# Swaps in a minibinder against blasticidin-S deaminase

The binder covered an exposed helix of blasticidin-S deaminase and the strand beside it, a largely nonpolar surface bordered by positive charges.

Target sequence: MTMRDTDRALVQAATAVAKLRCRSENHTVAAAARTADGRVFTGVNVYHFTGGPCAEVVAIGAAATQGAGELETIVAVGDRGRGVIPPCGRCRQVLLDYFPSIRVIVGPADALRAVPVAELLPTQYVWADHQLDAGAGVPTPREGAAG

Starting binder, 67 residues: QDLSERDPEELIRRAVARGIDPNVAEVAVAILFEAAEEDDPDYLERGRRIARAFDRPEHFALIRELV

The predicted pose of the binder on its target:
Amino acid sequence: MTMRDTDRALVQAATAVAKLRCRSENHTVAAAARTADGRVFTGVNVYHFTGGPCAEVVAIGAAATQGAGELETIVAVGDRGRGVIPPCGRCRQVLLDYFPSIRVIVGPADALRAVPVAELLPTQYVWADHQLDAGAGVPTPREGAAG
Amino acid sequence: QDLSERDPEELIRRAVARGIDPNVAEVAVAILFEAAEEDDPDYLERGRRIARAFDRPEHFALIRELV
Repeated sequence: MTMRDTDRALVQAATAVAKLRCRSENHTVAAAARTADGRVFTGVNVYHFTGGPCAEVVAIGAAATQGAGELETIVAVGDRGRGVIPPCGRCRQVLLDYFPSIRVIVGPADALRAVPVAELLPTQYVWADHQLDAGAGVPTPREGAAG
Repeated sequence: QDLSERDPEELIRRAVARGIDPNVAEVAVAILFEAAEEDDPDYLERGRRIARAFDRPEHFALIRELV
């Protein structure tokens, strides 16, 4: 997928938030997510040995708290100039379940691309296919396959 | 003027007080501080371009006014 101007701006937003807010071992990654109508939500990871949320999950929560609808594009950027980092396997499953059409920005700095989340989880577990009433109204599992 | 002497939280509060979405204000202020740290002489034009990409052009004008 070709990078749009809005994708480049989103990377810049995540990068700037990482530099401003990732100031300790507790927060080392920043994520930025964009809705189709241009709202932007950010989050930093919460590191904890008991399994704290990734930056992407925090950004999803921030968007939900503000009543945002579907997220269209998301990116995560590491601290200390590490640049764009791909989502971990758990976050790939969460993104796929919550926003099956979401685009995820990945790749090295000189070859960034925004790809559908399904490309990041090939032959993926599709949670909805294993529910009695797949689709609307079924709560997303919190203890899913991320194990 | 000299962003190294400004408090990013104060700029965010002022932007929010003027009706700017807090998430937009957070991002805009972060970008301005990043540009100042990187010694980017064209940081205002960078900010304007980013504001247009988020479809929030009024926050660029407000951030410039606050600086």

Binder helix 2 lay against target A13, A16, V17 and L20, while acidic binder residues formed salt bridges with target K19 and R21. A script chose the swaps, and each mutant was compared with the baseline, the best design so far. All structures and outcomes were computed, and none was confirmed by experiment.

## 1. A30L

Binder A30 sat against target A16, V17 and L20. With A30L, predicted binding went down. The mutant could not be placed reliably on the target, perhaps because this version of the binder left too little room for leucine.

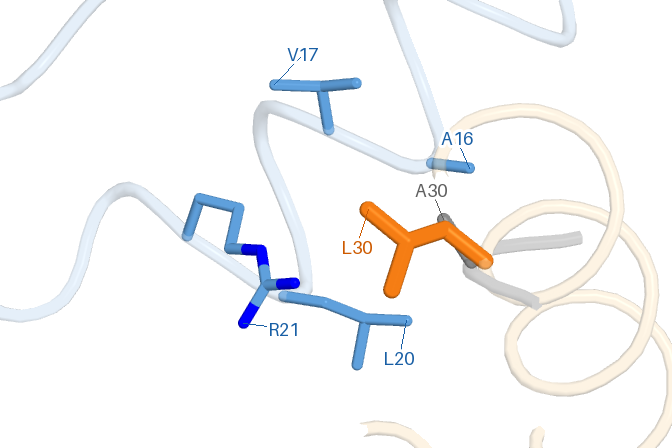
A30L, with the old side chain gray, the new one orange, and target A16, V17, L20 and R21 blue. Only one of the repeated predictions is pictured each time, with dashes for its possible hydrogen bonds; the text goes by what most predictions agree on, which may be fewer bonds.

## 2. I12V, E34R, R49V

Binder I12 grazed target R21, R49 grazed target Q12, and E34 touched target A16 and formed a salt bridge with K19. These swaps likely disfavored complex formation. No dependable bound structure emerged. Arginine may have repelled target K19, though its effect was not isolated.

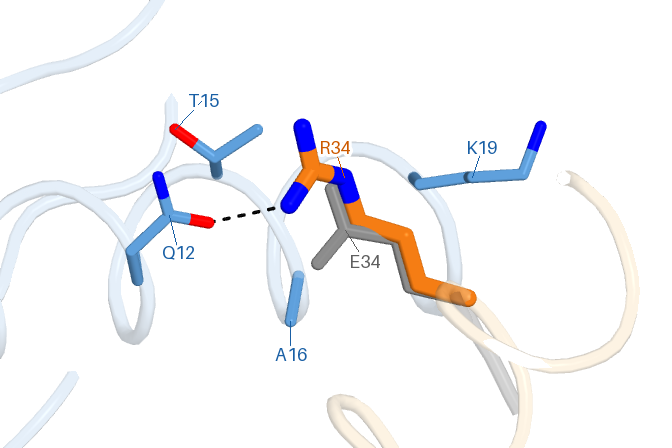
E34R beside target Q12, T15, A16 and K19.

## 3. I50F

Binder I50, in helix 3, rested on target Q12. The short version for I50F: likely better binding, and a new baseline. The ring only brushed target A9 and Q12, but binder I31 gained contact with target Q12, and binder A53 with target T6. The benefit may have come from neighbors settling closer.

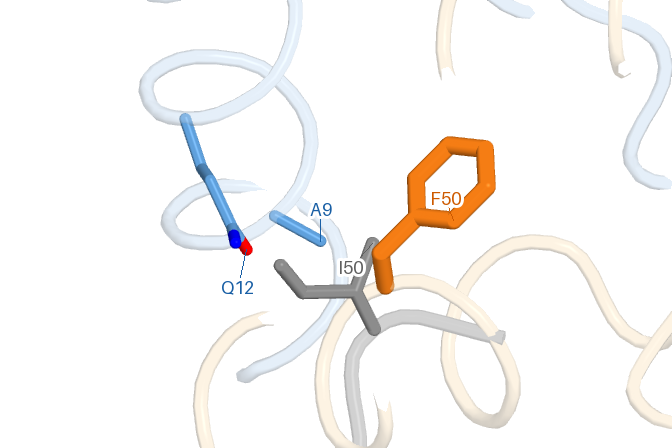
I50F beside target A9 and Q12.

## 4. E9D

Binder E9, in helix 1, formed a salt bridge with target R21. With E9D, predicted binding went up, and the swap was kept. Aspartate, one carbon shorter, made the same bridge, so the contacts did not explain the gain.

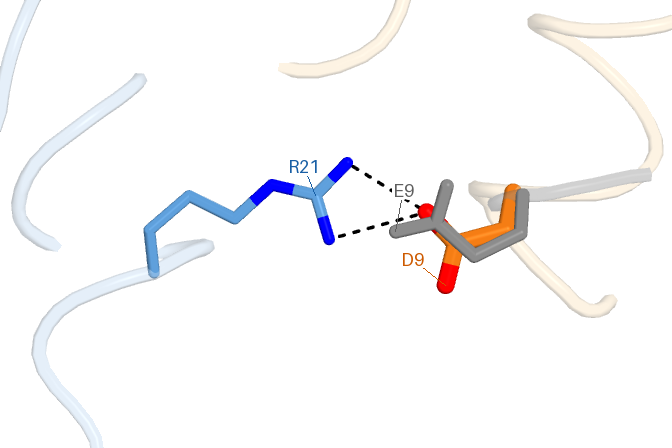
E9D beside target R21.

## 5. E26L, E34M, F54L

Binder E26 paired with target R21, while E34 paired with target K19 and touched A16. Binder F54 spanned target A9, L10, R34, G38 and V40. Together the swaps likely favored complex formation, and all were carried forward.

L26 skimmed target V17, L20, R21 and T42, M34 lay on target T15, A16 and K19, and L54 retained only target V40. Both salt bridges disappeared, as did the one from binder E38 to target K19. Nonpolar coverage of the target helix may have outweighed these charge pairs, which often contribute little when exposed to water.

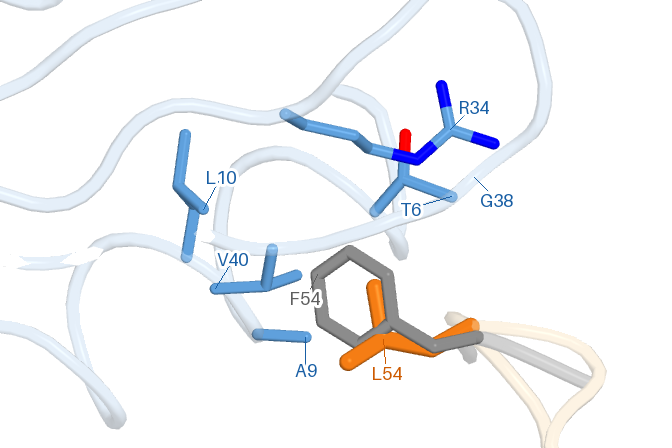
F54L beside target A9, L10, R34, G38 and V40.

## 6. V27F, M34T, F50T

Binder V27 touched target A13, M34 covered target T15, A16 and K19, and F50 met target A9. The short version for this mutant: likely much worse binding. Its placement was uncertain. A ring at position 27 may have crowded the interface, or the threonines may have supplied too little nonpolar surface.

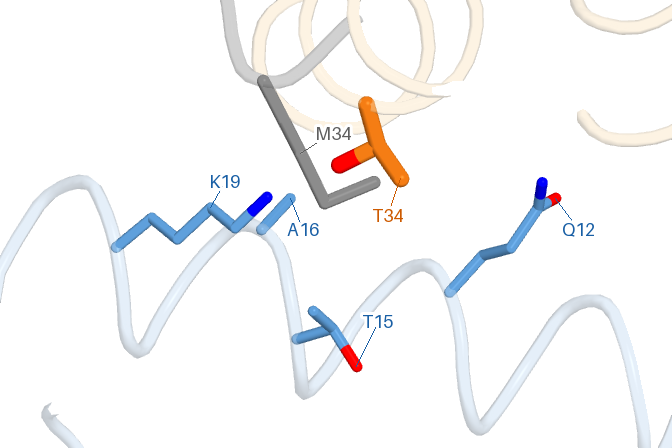
M34T beside target Q12, T15, A16 and K19.

## 7. A30L, F50M, A53V

Binder A30 contacted target A16, V17 and L20, F50 touched target A9, and A53 grazed target D5, T6 and A9. With these swaps, predicted binding fell sharply.

L30 traded target A16 for R21, M50 kept target A9, and V53 pressed more firmly on its existing partners. Binder P8 lost target L20, and binder R56 was no longer close to target R39. The added bulk may have shifted how the binder sat.

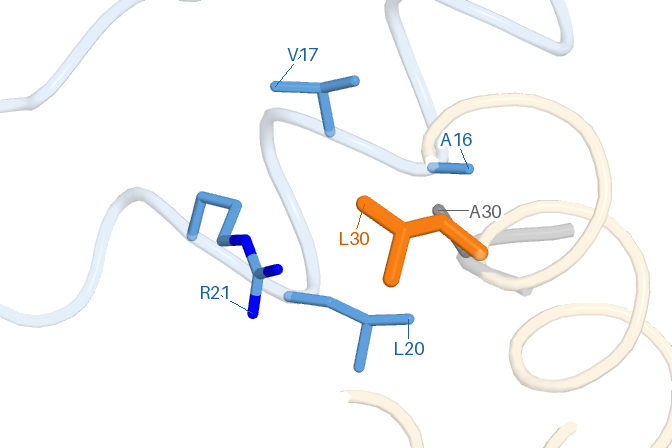
A30L beside target A16, V17, L20 and R21.

## 8. I31T, M34F, A53L

Binder I31 lay on target Q12 and A16, M34 on target T15, A16 and K19, and A53 lightly on target D5, T6 and A9. The combination likely disfavored complex formation.

T31 only skimmed target A13 and A16, F34 exchanged target K19 for Q12, and L53 touched target D5 alone. Looser packing by the smaller, polar threonine was one plausible cost.

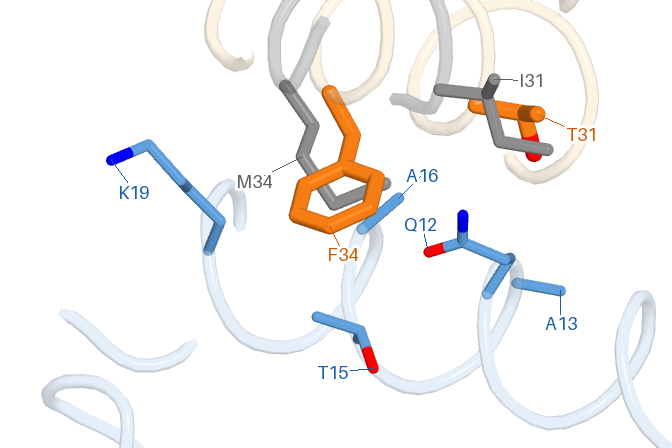
M34F and I31T beside target Q12, A13, T15, A16 and K19.

## 9. A30V

Binder A30 still faced target A16, V17 and L20. The short version for A30V: likely much worse binding. No reliable complex was obtained. Valine branches right beside the backbone and suits helices less than alanine does, which may have mattered at such close quarters.

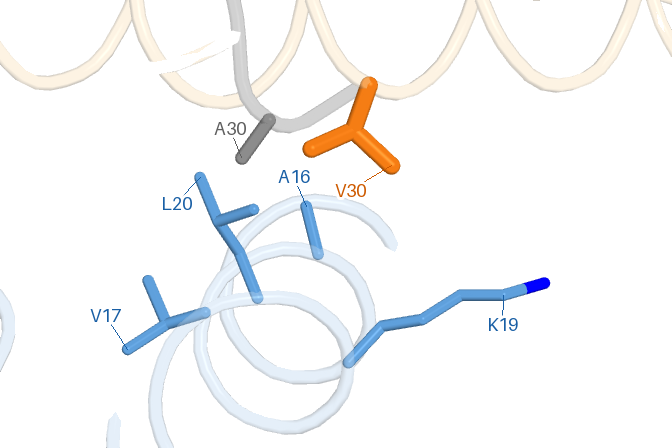
A30V beside target A16, V17, K19 and L20.

## 10. L11V, F50V, R56F

Binder L11 had no consistent target partner, F50 touched target A9, and R56 lay against the similarly positive target R39. With these swaps, predicted binding rose sharply, and the mutant became the baseline.

V50 contacted target A9 and Q12, while neither V11 nor F56 held a lasting contact. Relief of charge repulsion was a plausible cause, but it could not be separated from the fit of V50 or an internal effect of V11.

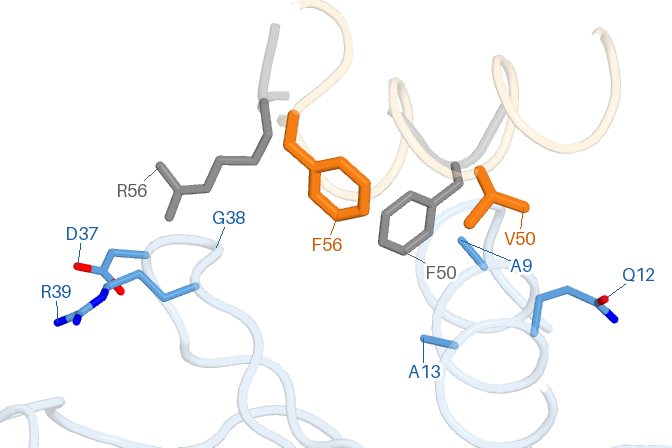
F50V and R56F beside target A9, Q12 and R39.

## 11. A30L

In the updated baseline, binder A30 again touched target A16, V17 and L20. A30L likely disfavored complex formation.

Leucine kept those partners and added target R21. Binder E38 regained its bridge to target K19 and binder R46 hydrogen-bonded to target Q12, but binder P8 lost target L20. That loss or some packing strain may have outweighed the additions; the contacts alone did not settle it.

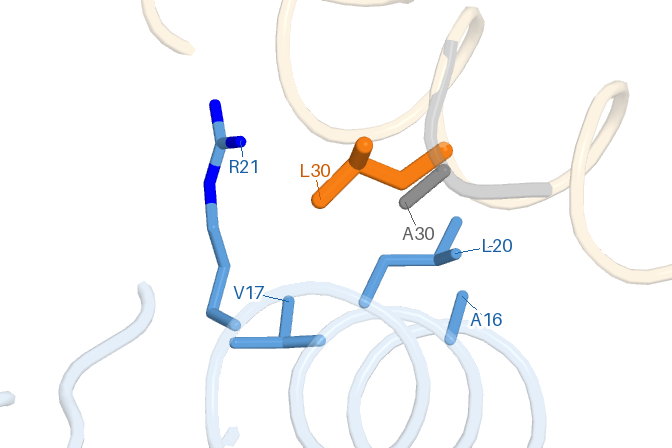
A30L beside target A16, V17, L20 and R21.

## 12. D9N, V27L, A30R

Binder D9 paired with target R21, V27 touched target A13, and A30 met target A16, V17 and L20. The short version for these swaps: likely much worse binding. The binder found no convincing placement. Removing an acid and adding a long, positive side chain near target R21 may have spoiled both charge pairing and fit.

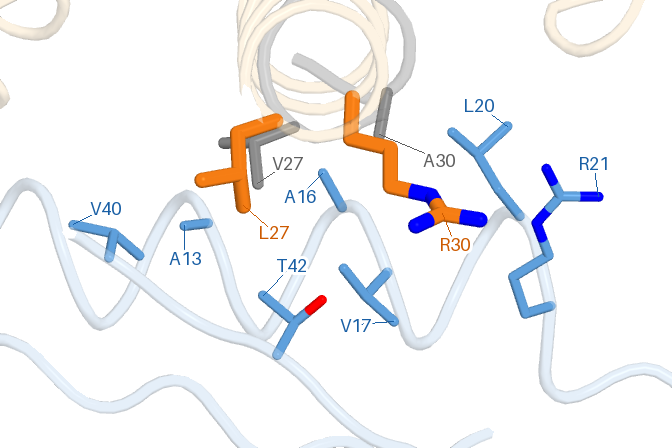
A30R and V27L beside target A13, A16, V17, L20 and R21.

## 13. P8M, A30W, M34E

Binder P8 rested on target L20, A30 on target A16, V17 and L20, and M34 on target Q12, T15, A16 and K19. With these swaps, predicted binding dropped steeply. The complex was too uncertain to interpret. Tryptophan's bulk was a reasonable suspect, though either companion could have contributed.

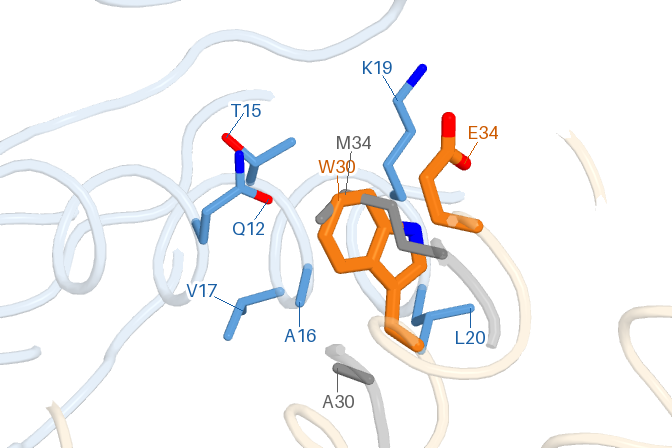
A30W and M34E beside target Q12, A16, V17, K19 and L20.

## 14. V16I

Binder V16, in helix 1, made no persistent target contact. V16I likely left complex formation about unchanged, and it was not kept. Isoleucine made none either, consistent with a conservative swap outside the interface.

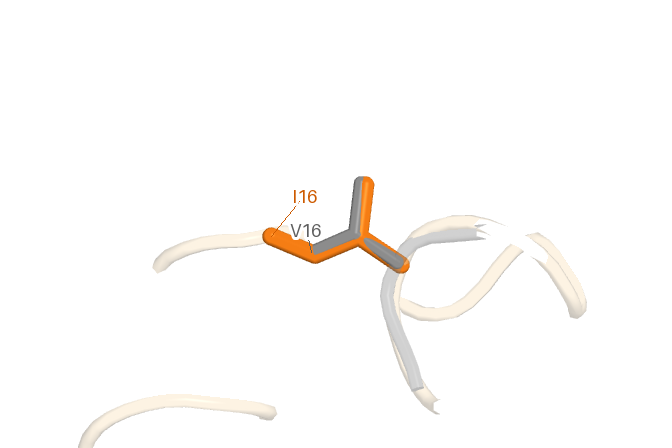
V16I in the binder, with no target residue near enough to draw.

## 15. M34E, V50F, R64L

Binder M34 covered target Q12, T15, A16 and K19, V50 touched target A9 and Q12, and R64 had no regular target partner. The short version for this mutant: likely much worse binding.

E34 hydrogen-bonded to target Q12, kept A16 and bridged to K19, but lost T15. F50 retained valine's partners, and L64 stayed off the interface. The polar bonds may not have repaid the loss of methionine's nonpolar surface, although M34E was not tested alone.

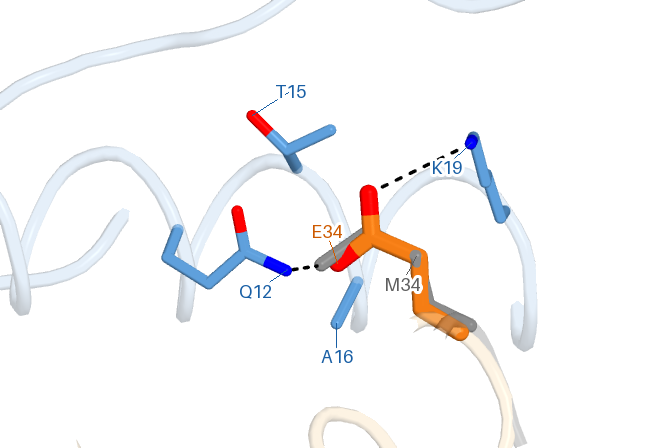
M34E beside target Q12, T15, A16 and K19.

## 16. A28L, A30L, P57E

Binder A28, in helix 2, and P57, in helix 4, lacked stable target contacts, while A30 touched target A16, V17 and L20. With these swaps, predicted binding went up, and all were kept.

L30 added target R21, while L28 and E57 stayed off the interface. Binder I31 gained packing and binder R46 a hydrogen bond with target Q12, and binder A53 settled on target D5. Binder P8 lost target L20, and binder V50 lost target A9. Since A30L alone had fared worse on this same baseline, A28L, P57E or both apparently made the difference, perhaps by adjusting how the binder's helices packed.

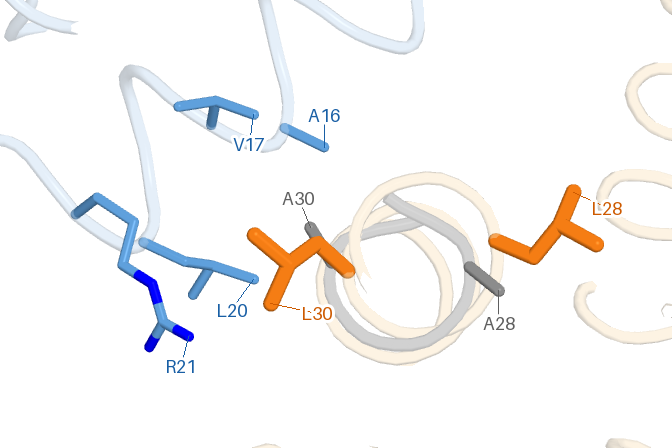
A30L and A28L with target A16, V17, L20 and R21.

## The resulting design

Mutant 16 was the best overall, with predicted binding far better than at the start. It carried E9D, L11V, E26L, A28L, A30L, E34M, I50V, F54L, R56F and P57E.

Final binder: QDLSERDPDEVIRRAVARGIDPNVALVLVLILFMAAEEDDPDYLERGRRVARALDFEEHFALIRELV

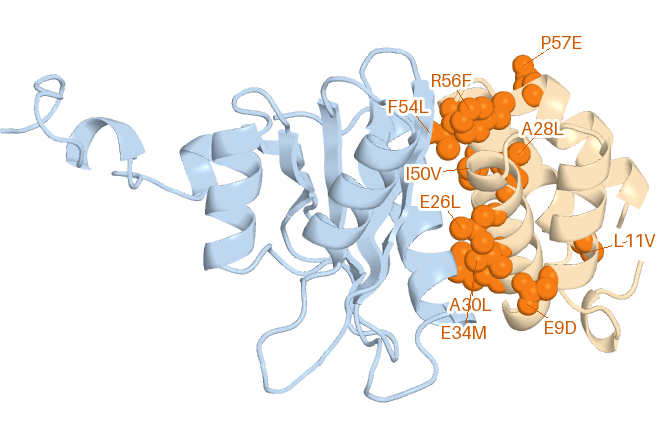
The final complex, with the target pale blue, the binder pale orange, and side chains that differ from the start as orange spheres.

## What this target wants from a binder

The predictions favored a nonpolar face on binder helix 2: V27 on target A13, I31 on target Q12 and A13, and a flexible M34 across target T15, A16 and K19. Binder position 30, facing target A16, V17 and L20, depended on context. Alanine was the safer choice, and leucine was favored only alongside A28L and P57E.

Around that face, the favored design placed acids opposite the target's positive charges, with binder D9 at target R21 and binder E38 at target K19. Binder R46 and V50 met target Q12, and binder N23, A53, L54 and F56 rested on target F41, D5, A9 and V40, respectively.

The predictions argued against valine at binder position 30. Less directly, because the swaps came in groups, they argued against arginine or tryptophan there, larger residues at 27, threonine at 31 or 50, charged residues at 34, and a positive charge beside target R39. Extra contacts or salt bridges alone did not ensure better predicted binding.